# Shaping a nanobody against RusA

A leucine in a target loop lay against framework, CDR1 and CDR2 side chains of the starting nanobody. It belongs to RusA, a crossover junction endodeoxyribonuclease from Gammaproteobacteria. All complexes here were modelled, and every binding outcome is a prediction, not a measurement.

Target: MYRLVLPFPPSNNTYYRHVDNKVVLSKKGRLYKADVAKVLESYGYARLMIDKPVICRLELYRPDKKKKWDSDNYFKGVYDSLSHAGFWVDDHLVVESQARKMEPDGLGRVVVNVDYDMGNTF

Starting nanobody: QVQLQESGGGLVQAGGSLRLSCAASGSSGIIDYMGWYRQAPGKQREFVAISLAELLTQAGSVKGRFTISRDNAKNTVYLQMNSLEPEDTAVYYCNVDDQVGSYWGQGTQVTVSA

Here is the predicted structure of the unmutated complex.
Amino acid sequence: MYRLVLPFPPSNNTYYRHVDNKVVLSKKGRLYKADVAKVLESYGYARLMIDKPVICRLELYRPDKKKKWDSDNYFKGVYDSLSHAGFWVDDHLVVESQARKMEPDGLGRVVVNVDYDMGNTF
Amino acid sequence: QVQLQESGGGLVQAGGSLRLSCAASGSSGIIDYMGWYRQAPGKQREFVAISLAELLTQAGSVKGRFTISRDNAKNTVYLQMNSLEPEDTAVYYCNVDDQVGSYWGQGTQVTVSA
């Protein structure tokens, strides 16, 4: 079981942007990816390289009081950043994803909970 | 089990300063998230300042007046509060996360008189 506190991610549509015929990492996406790498170094999880199936649960604390938003729009930025930081080998290992809207308290963040998926072995 | 020891609160005149401290002990993991929230009477608890690894973030209402710092060798976080205003009157809570859970201090009262 792993627990991480990360900065609040850009939405999937903000993490990437379209330039001509390409989908590329946005400026916000590059900054987020760099911040996540710093945090994982501090946790000691850089280059952990999890290589087994996992369940990933996000607890999303918005930095604002926006009421209408889609909780499932934040997985790609988090997962790509964790892959880049060396937390897991590849995010295809995530066999179940959950996102929960949390009561805002003024600090935008995501709490990431990762467990090994024991259900596929039973 | 993490234990938090808060200190440094009290009564101060407007324009004055206080320094809060919070020492964490008993963690089974790395303490990388340490910071401060506050709750004024009749209001929700609100974010004040946090240290997440080397990333420092402060609420807009206290930016430039409050400074967060930490001593990693002692697992201690400090909040230097300058230019205090009556609107800063609240109970200030230390919050710590250690890869296992989130922990809260008992709170310390800060009262700023006009």

Numbering is sequential along each chain, not by an antibody scheme. That leucine, target Leu107, met binder Tyr33, Phe47 and Ile50. The site also included strand residues Arg3, Val5 and Arg109, and a helix bearing Asp35, Val39, Ser42 and Tyr43. Each design was built on, and compared with, the best design so far.

## L52A

In terms of predicted binding, L52A was a step backward. The CDR2 leucine had rested against target Val5, Leu6 and Val39; with alanine, the complex could not be modelled reliably. A methyl group probably could not fill this hydrophobic patch.

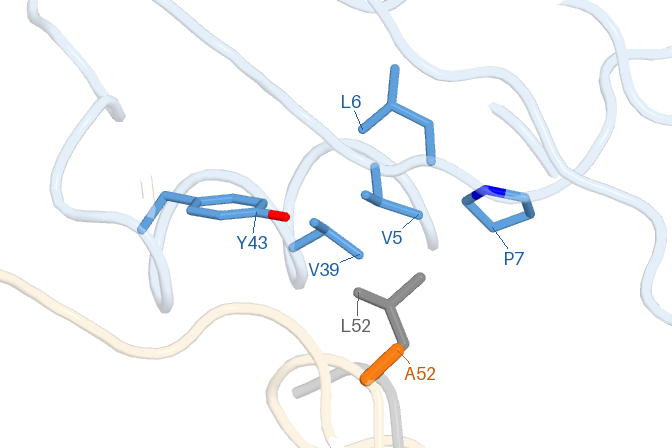
L52A laid onto the earlier pose near target Val5, Leu6 and Val39, with the old side chain gray, the new one orange and target residues blue. Only one of the repeated predictions is pictured each time, with dashes for its possible hydrogen bonds; the text counts only contacts that most of the models share.

## A53S

Next came A53S, which diminished predicted binding. The CDR2 alanine had only grazed target Val39 and Ser42, and the serine design's placement was uncertain. Such light contact does not explain the loss.

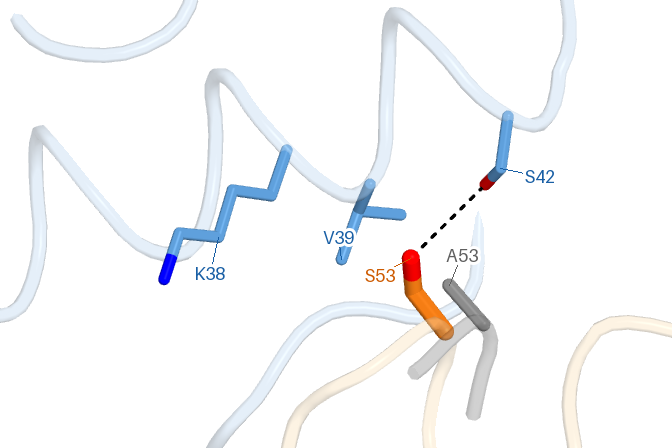
A53S with target Lys38, Val39 and Ser42.

## L52M

I read L52M as a predicted gain, and it was carried forward. Methionine kept leucine's contacts with target Val5, Leu6 and Val39 and added Pro7, although binder Gln99 lost its hydrogen bond to target Tyr45. The longer, flexible chain probably fitted the patch better.

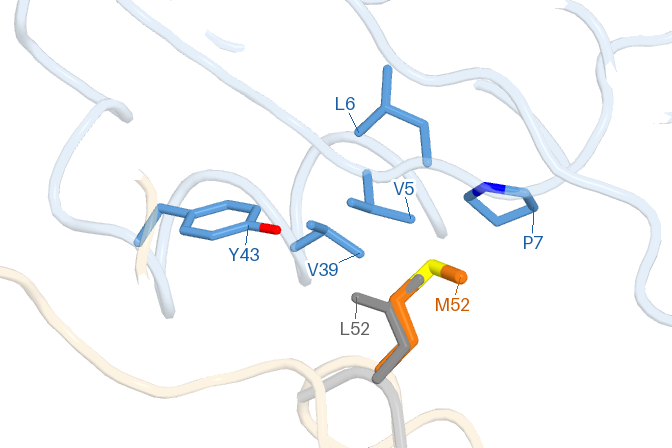
L52M with target Val5, Leu6, Pro7 and Val39.

## Q99R

For Q99R, the computed verdict was a loss. The CDR3 glutamine had lain against target Tyr43 and hydrogen-bonded to its backbone. Arginine gave no dependable pose, leaving the cause unclear.

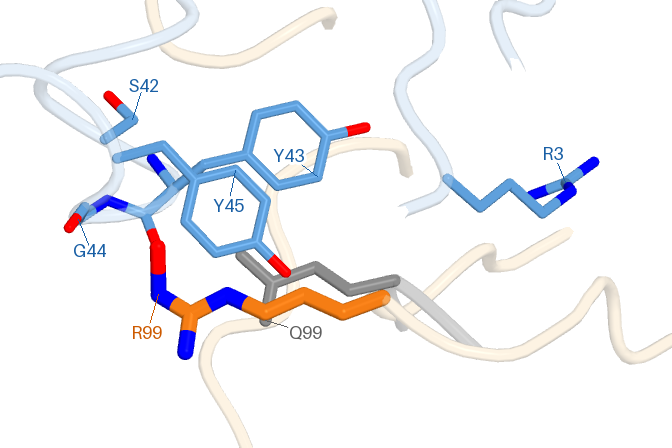
Q99R with target Arg3, Tyr43 and Tyr45.

## L55K

Predicted affinity following L55K turned out far lower. The CDR2 leucine had touched target Asp35, but lysine yielded no trustworthy complex. Despite that nearby acid, a positive charge may have been unwelcome close to target Lys38 and Val39.

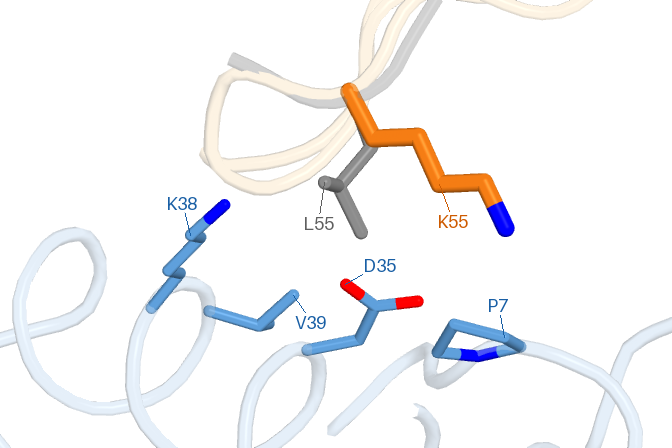
L55K laid onto the earlier pose near target Asp35, Lys38 and Val39.

## I30H/M52W

For modelled binding, I30H/M52W was a setback. Ile30 in CDR1 had brushed target Ser42 and Tyr43, while Met52 covered the Val5 patch. The new design had no settled placement. Tryptophan may have been too bulky, but neither mutation was tested alone.

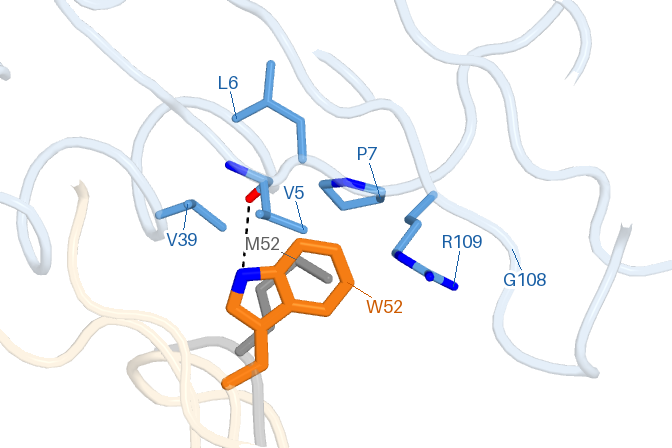
M52W with target Val5, Leu6, Pro7 and Val39.

## I50L

When I50L was examined, predicted binding fell sharply. The CDR2 isoleucine had packed against target Leu107, and leucine left the pose unresolved. Since the two are isomers, side-chain shape or backbone preference probably mattered more than hydrophobicity.

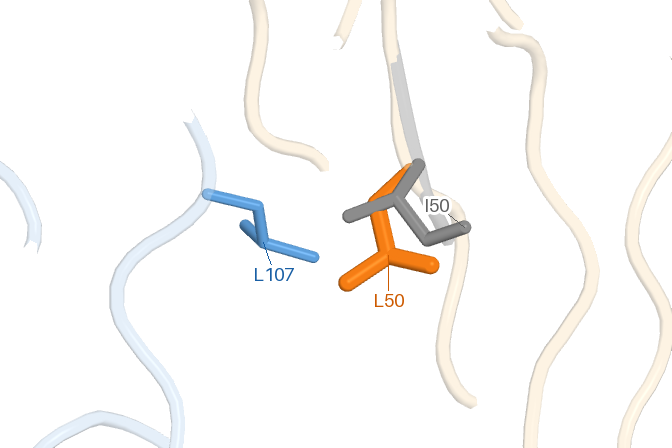
I50L laid onto the earlier pose beside target Leu107.

## S102N

I count S102N as a predicted gain, and it was kept. Both serine and asparagine at this CDR3 position only skimmed target Arg3. Elsewhere, binder Tyr33 gained packing and a hydrogen bond with target Arg109, and binder Glu54 formed a salt bridge with target Lys38. The benefit was apparently indirect.

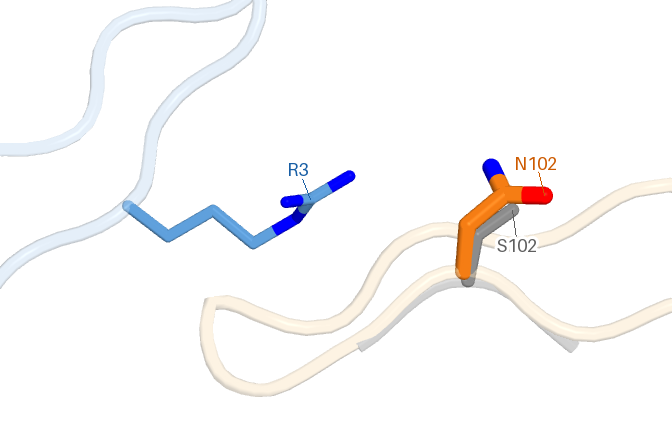
S102N beside target Arg3.

## G29S/D32N

The computed verdict on G29S/D32N was a gain, and both CDR1 mutations were retained. Position 29 made no lasting target contact either way. Asn32, like aspartate, hydrogen-bonded to target Ser42 and lay against Ser42 and Tyr43, so that contact needed no charge.

Target Val39 gained binder Leu55 as a neighbour but lost Met52, while target Tyr43 lost its contact with binder Ile30 and its backbone bond to Gln99. These shifts do not clearly explain the gain, and neither mutation can be credited alone.

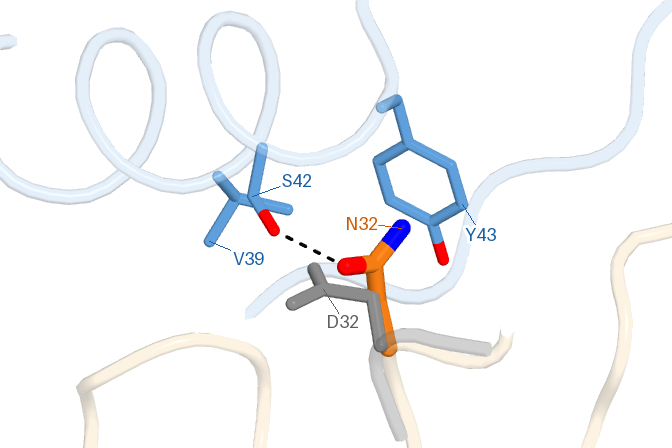
D32N with target Val39, Ser42 and Tyr43.

## Q99R on the updated background

Predicted affinity following Q99R was this time about unchanged, and glutamine stayed. Gln99 had by now regained its hydrogen bond to target Tyr45. Arginine exchanged it for one to the Tyr43 backbone and packed against both tyrosines, while binder Asp97 lost packing with target Arg3. The same mutation can evidently fare differently in different backgrounds.

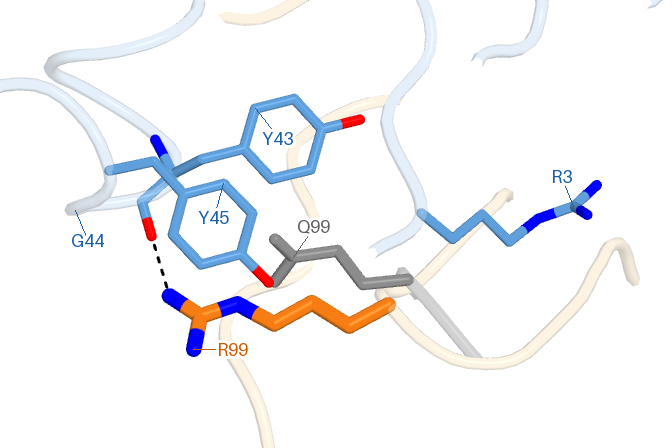
Q99R with target Arg3, Tyr43 and Tyr45.

## N32T

In terms of predicted binding, N32T was an improvement and became the best design so far. Threonine preserved asparagine's contacts with target Ser42 and Tyr43 and added a hydrogen bond to the Tyr43 backbone, although binder Ala53 drew away from target Val39. Its short, branched side chain probably held a hydroxyl well against the helix.

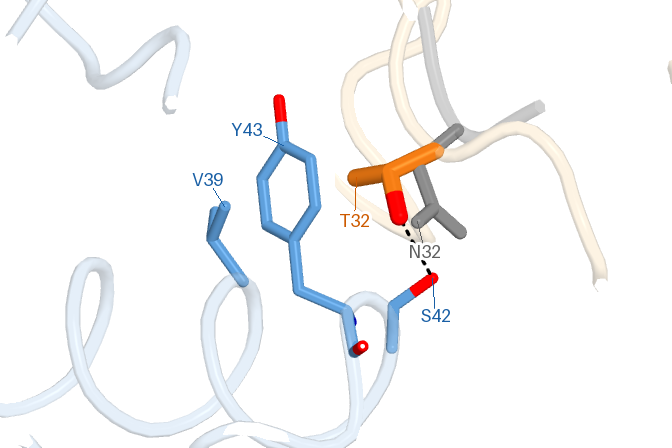
N32T with target Val39, Ser42 and Tyr43.

## Y33R

Y33R greatly diminished expected binding. The CDR1 tyrosine had spanned target Val5, Leu107 and Arg109, hydrogen-bonding to the last. With arginine, no convincing complex emerged. Removing the ring and placing a positive charge beside Arg109 were both plausible costs.

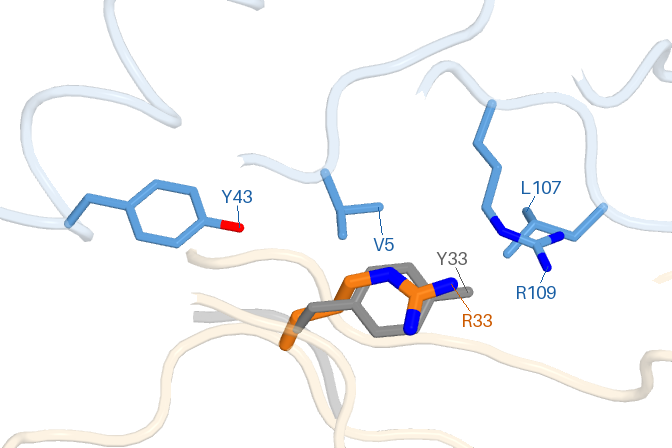
Y33R with target Val5, Leu107 and Arg109.

## M52F

I read M52F as a large predicted loss. Phenylalanine kept target Val5 and reached Leu107 but gave up methionine's contacts with Leu6 and Pro7. Binder Ile30 gained target Tyr43, yet binder Thr32 and Tyr33 lost their hydrogen bonds to target Ser42 and Arg109, respectively. The rigid ring seemed to unsettle the wider interface.

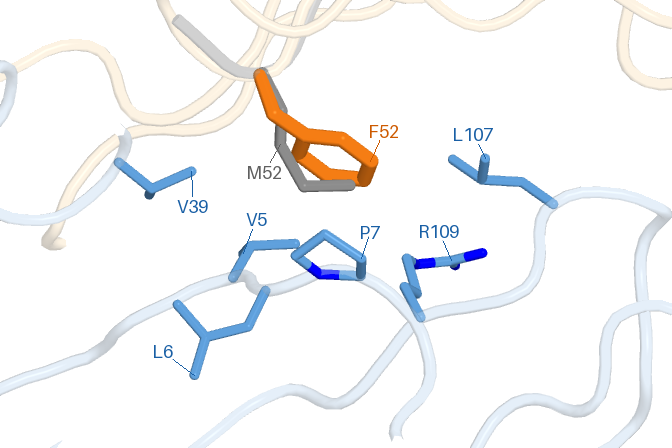
M52F with target Val5, Leu6, Pro7 and Leu107.

## Y33R/M52F

For Y33R/M52F, the computed verdict was a heavy loss. Both original side chains had met target Val5, and replacing them together left no credible pose. Each mutation had been costly alone, and neither rescued the other.

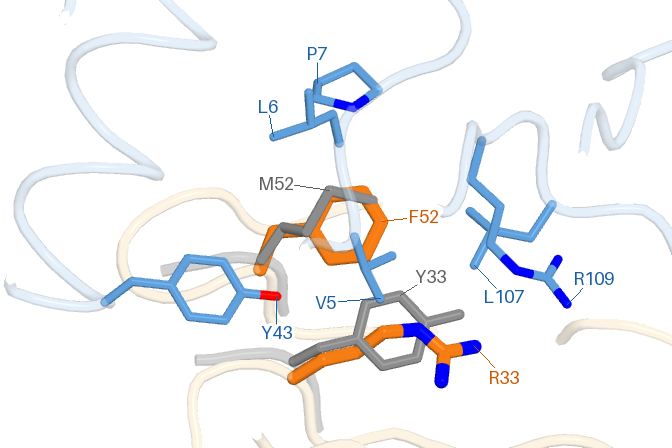
Y33R/M52F with target Val5, Pro7, Leu107 and Arg109.

## T32G

Predicted affinity following T32G came out much lower. Glycine lost threonine's hydrogen bonds to target Ser42 and Tyr43 and scarcely reached Tyr43. Binder Ile30 and Ala53 gained helix contacts, but binder Tyr33 and Tyr37 lost their bonds to target Arg109, and binder Thr57 left target Leu107. A polar side chain here probably steadied the whole pose.

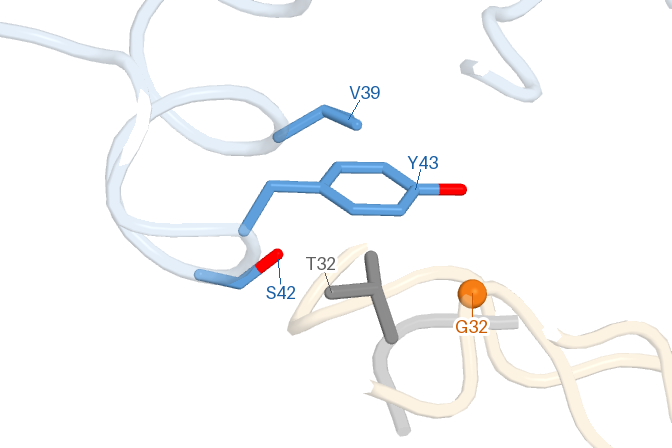
T32G with target Val39, Ser42 and Tyr43.

## D98G

For modelled binding, D98G was neither a gain nor a loss, and it was not kept. The CDR3 aspartate had grazed target Arg3; glycine lightly touched Arg3, Val5 and Tyr43. Binder Gln99 gained hydrogen bonds to the backbone of target Met1 and Arg3, while binder Asp97 lost packing with Arg3. Extra hydrogen bonds did not guarantee a better prediction.

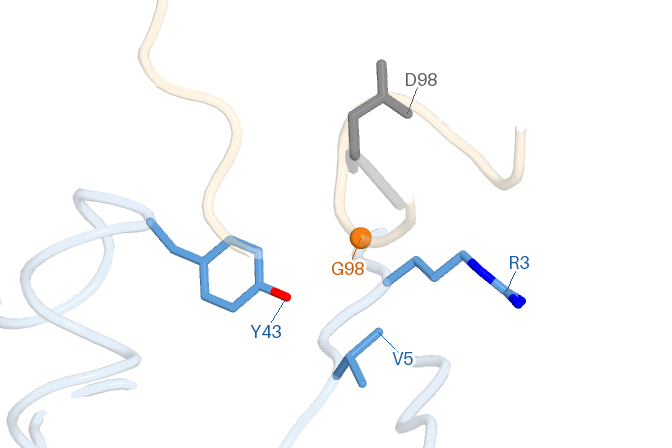
D98G with target Arg3, Val5 and Tyr43.

## D97N

When D97N was examined, predicted binding dropped steeply. The CDR3 aspartate's salt bridge with target Arg3 became a hydrogen bond, while contact with Val5 remained. Binder Ile30 and Ala53 gained helix contacts, but binder Thr32 lost its bond to target Ser42, and binder Tyr33 let go of target Arg109. As the two side chains are similar in size, charge was probably decisive.

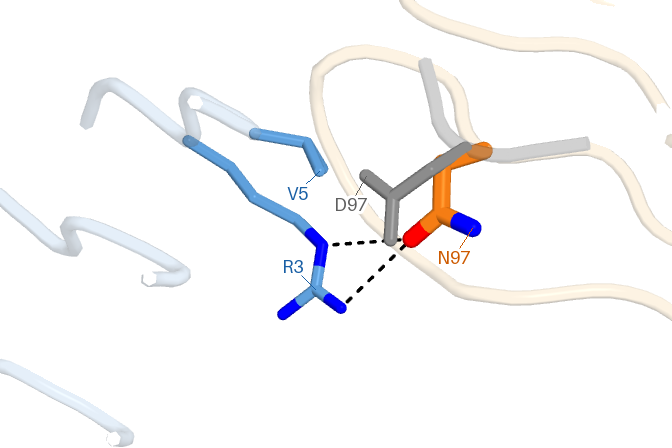
D97N with target Arg3 and Val5.

## I31V/A53L

I count I31V/A53L as a major predicted loss. Ile31 in CDR1 had no persistent target contact, and Ala53 had just brushed target Lys38, Val39 and Ser42. The new design could not be placed with confidence. Leucine may have crowded the helix, though its effect cannot be separated from valine's.

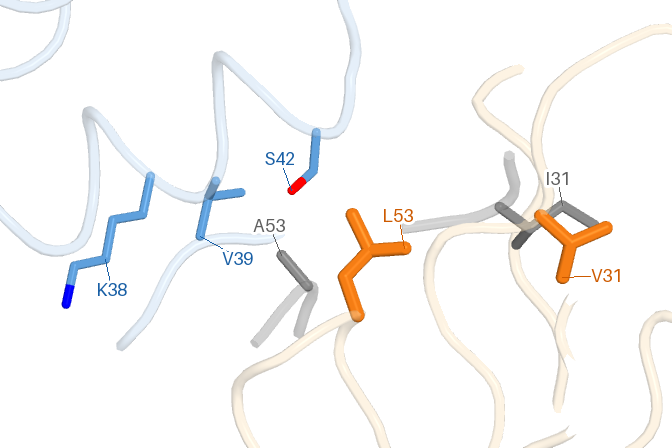
I31V/A53L with target Lys38, Val39 and Ser42.

## Q58Y

The computed verdict on Q58Y was neutral, and glutamine stayed. Neither side chain at this CDR2 position held a contact with the target, so the ring presumably had nothing to engage.

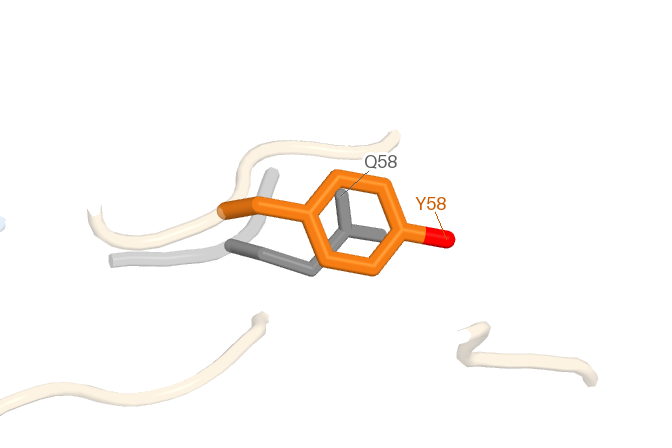
Q58Y, with no target residue close enough to be drawn.

## The resulting design

The best design overall carried G29S/D32T/L52M/S102N. It was predicted to bind far better than the start, with a confidently modelled interface.

Final nanobody: QVQLQESGGGLVQAGGSLRLSCAASGSSSIITYMGWYRQAPGKQREFVAISMAELLTQAGSVKGRFTISRDNAKNTVYLQMNSLEPEDTAVYYCNVDDQVGNYWGQGTQVTVSA

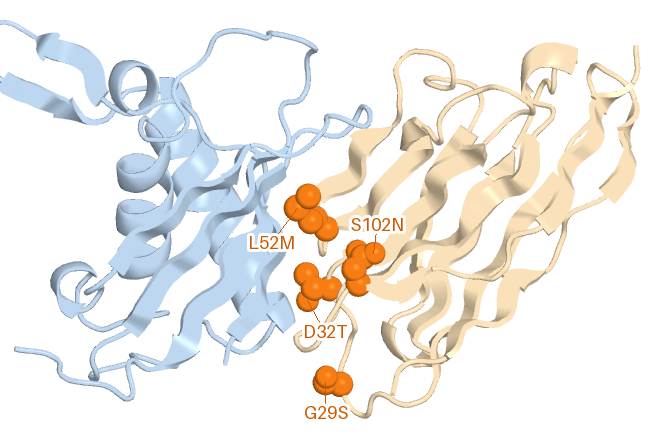
The final complex, with the target pale blue, the binder pale orange and side chains that differ from the start as orange spheres.

## What RusA wants from a binder

The predictions favored a closely fitted hydrophobic centre: binder Met52 over target Val5, Leu6 and Pro7, binder Ile50 against target Leu107, and binder Tyr33 spanning target Val5, Leu107 and Arg109. Around it, they favored a short polar side chain at binder position 32, preferably threonine, for target Ser42 and Tyr43; an acid at 97 for target Arg3; and leucine at 55 beside target Asp35 and Val39.

Binder framework residues Tyr37 and Phe47 held the target's Asp105 loop, and binder Glu54 paired with target Lys38, although none was varied. Asn102 appeared to help indirectly, while binder positions 58 and 98 each tolerated the substitution tried, and 99 did so in one background.

The predictions argued against alanine or an aromatic ring at binder position 52, leucine at 50, glycine at 32, arginine at 33, lysine at 55, replacing Ala53, and removing the charge at 97.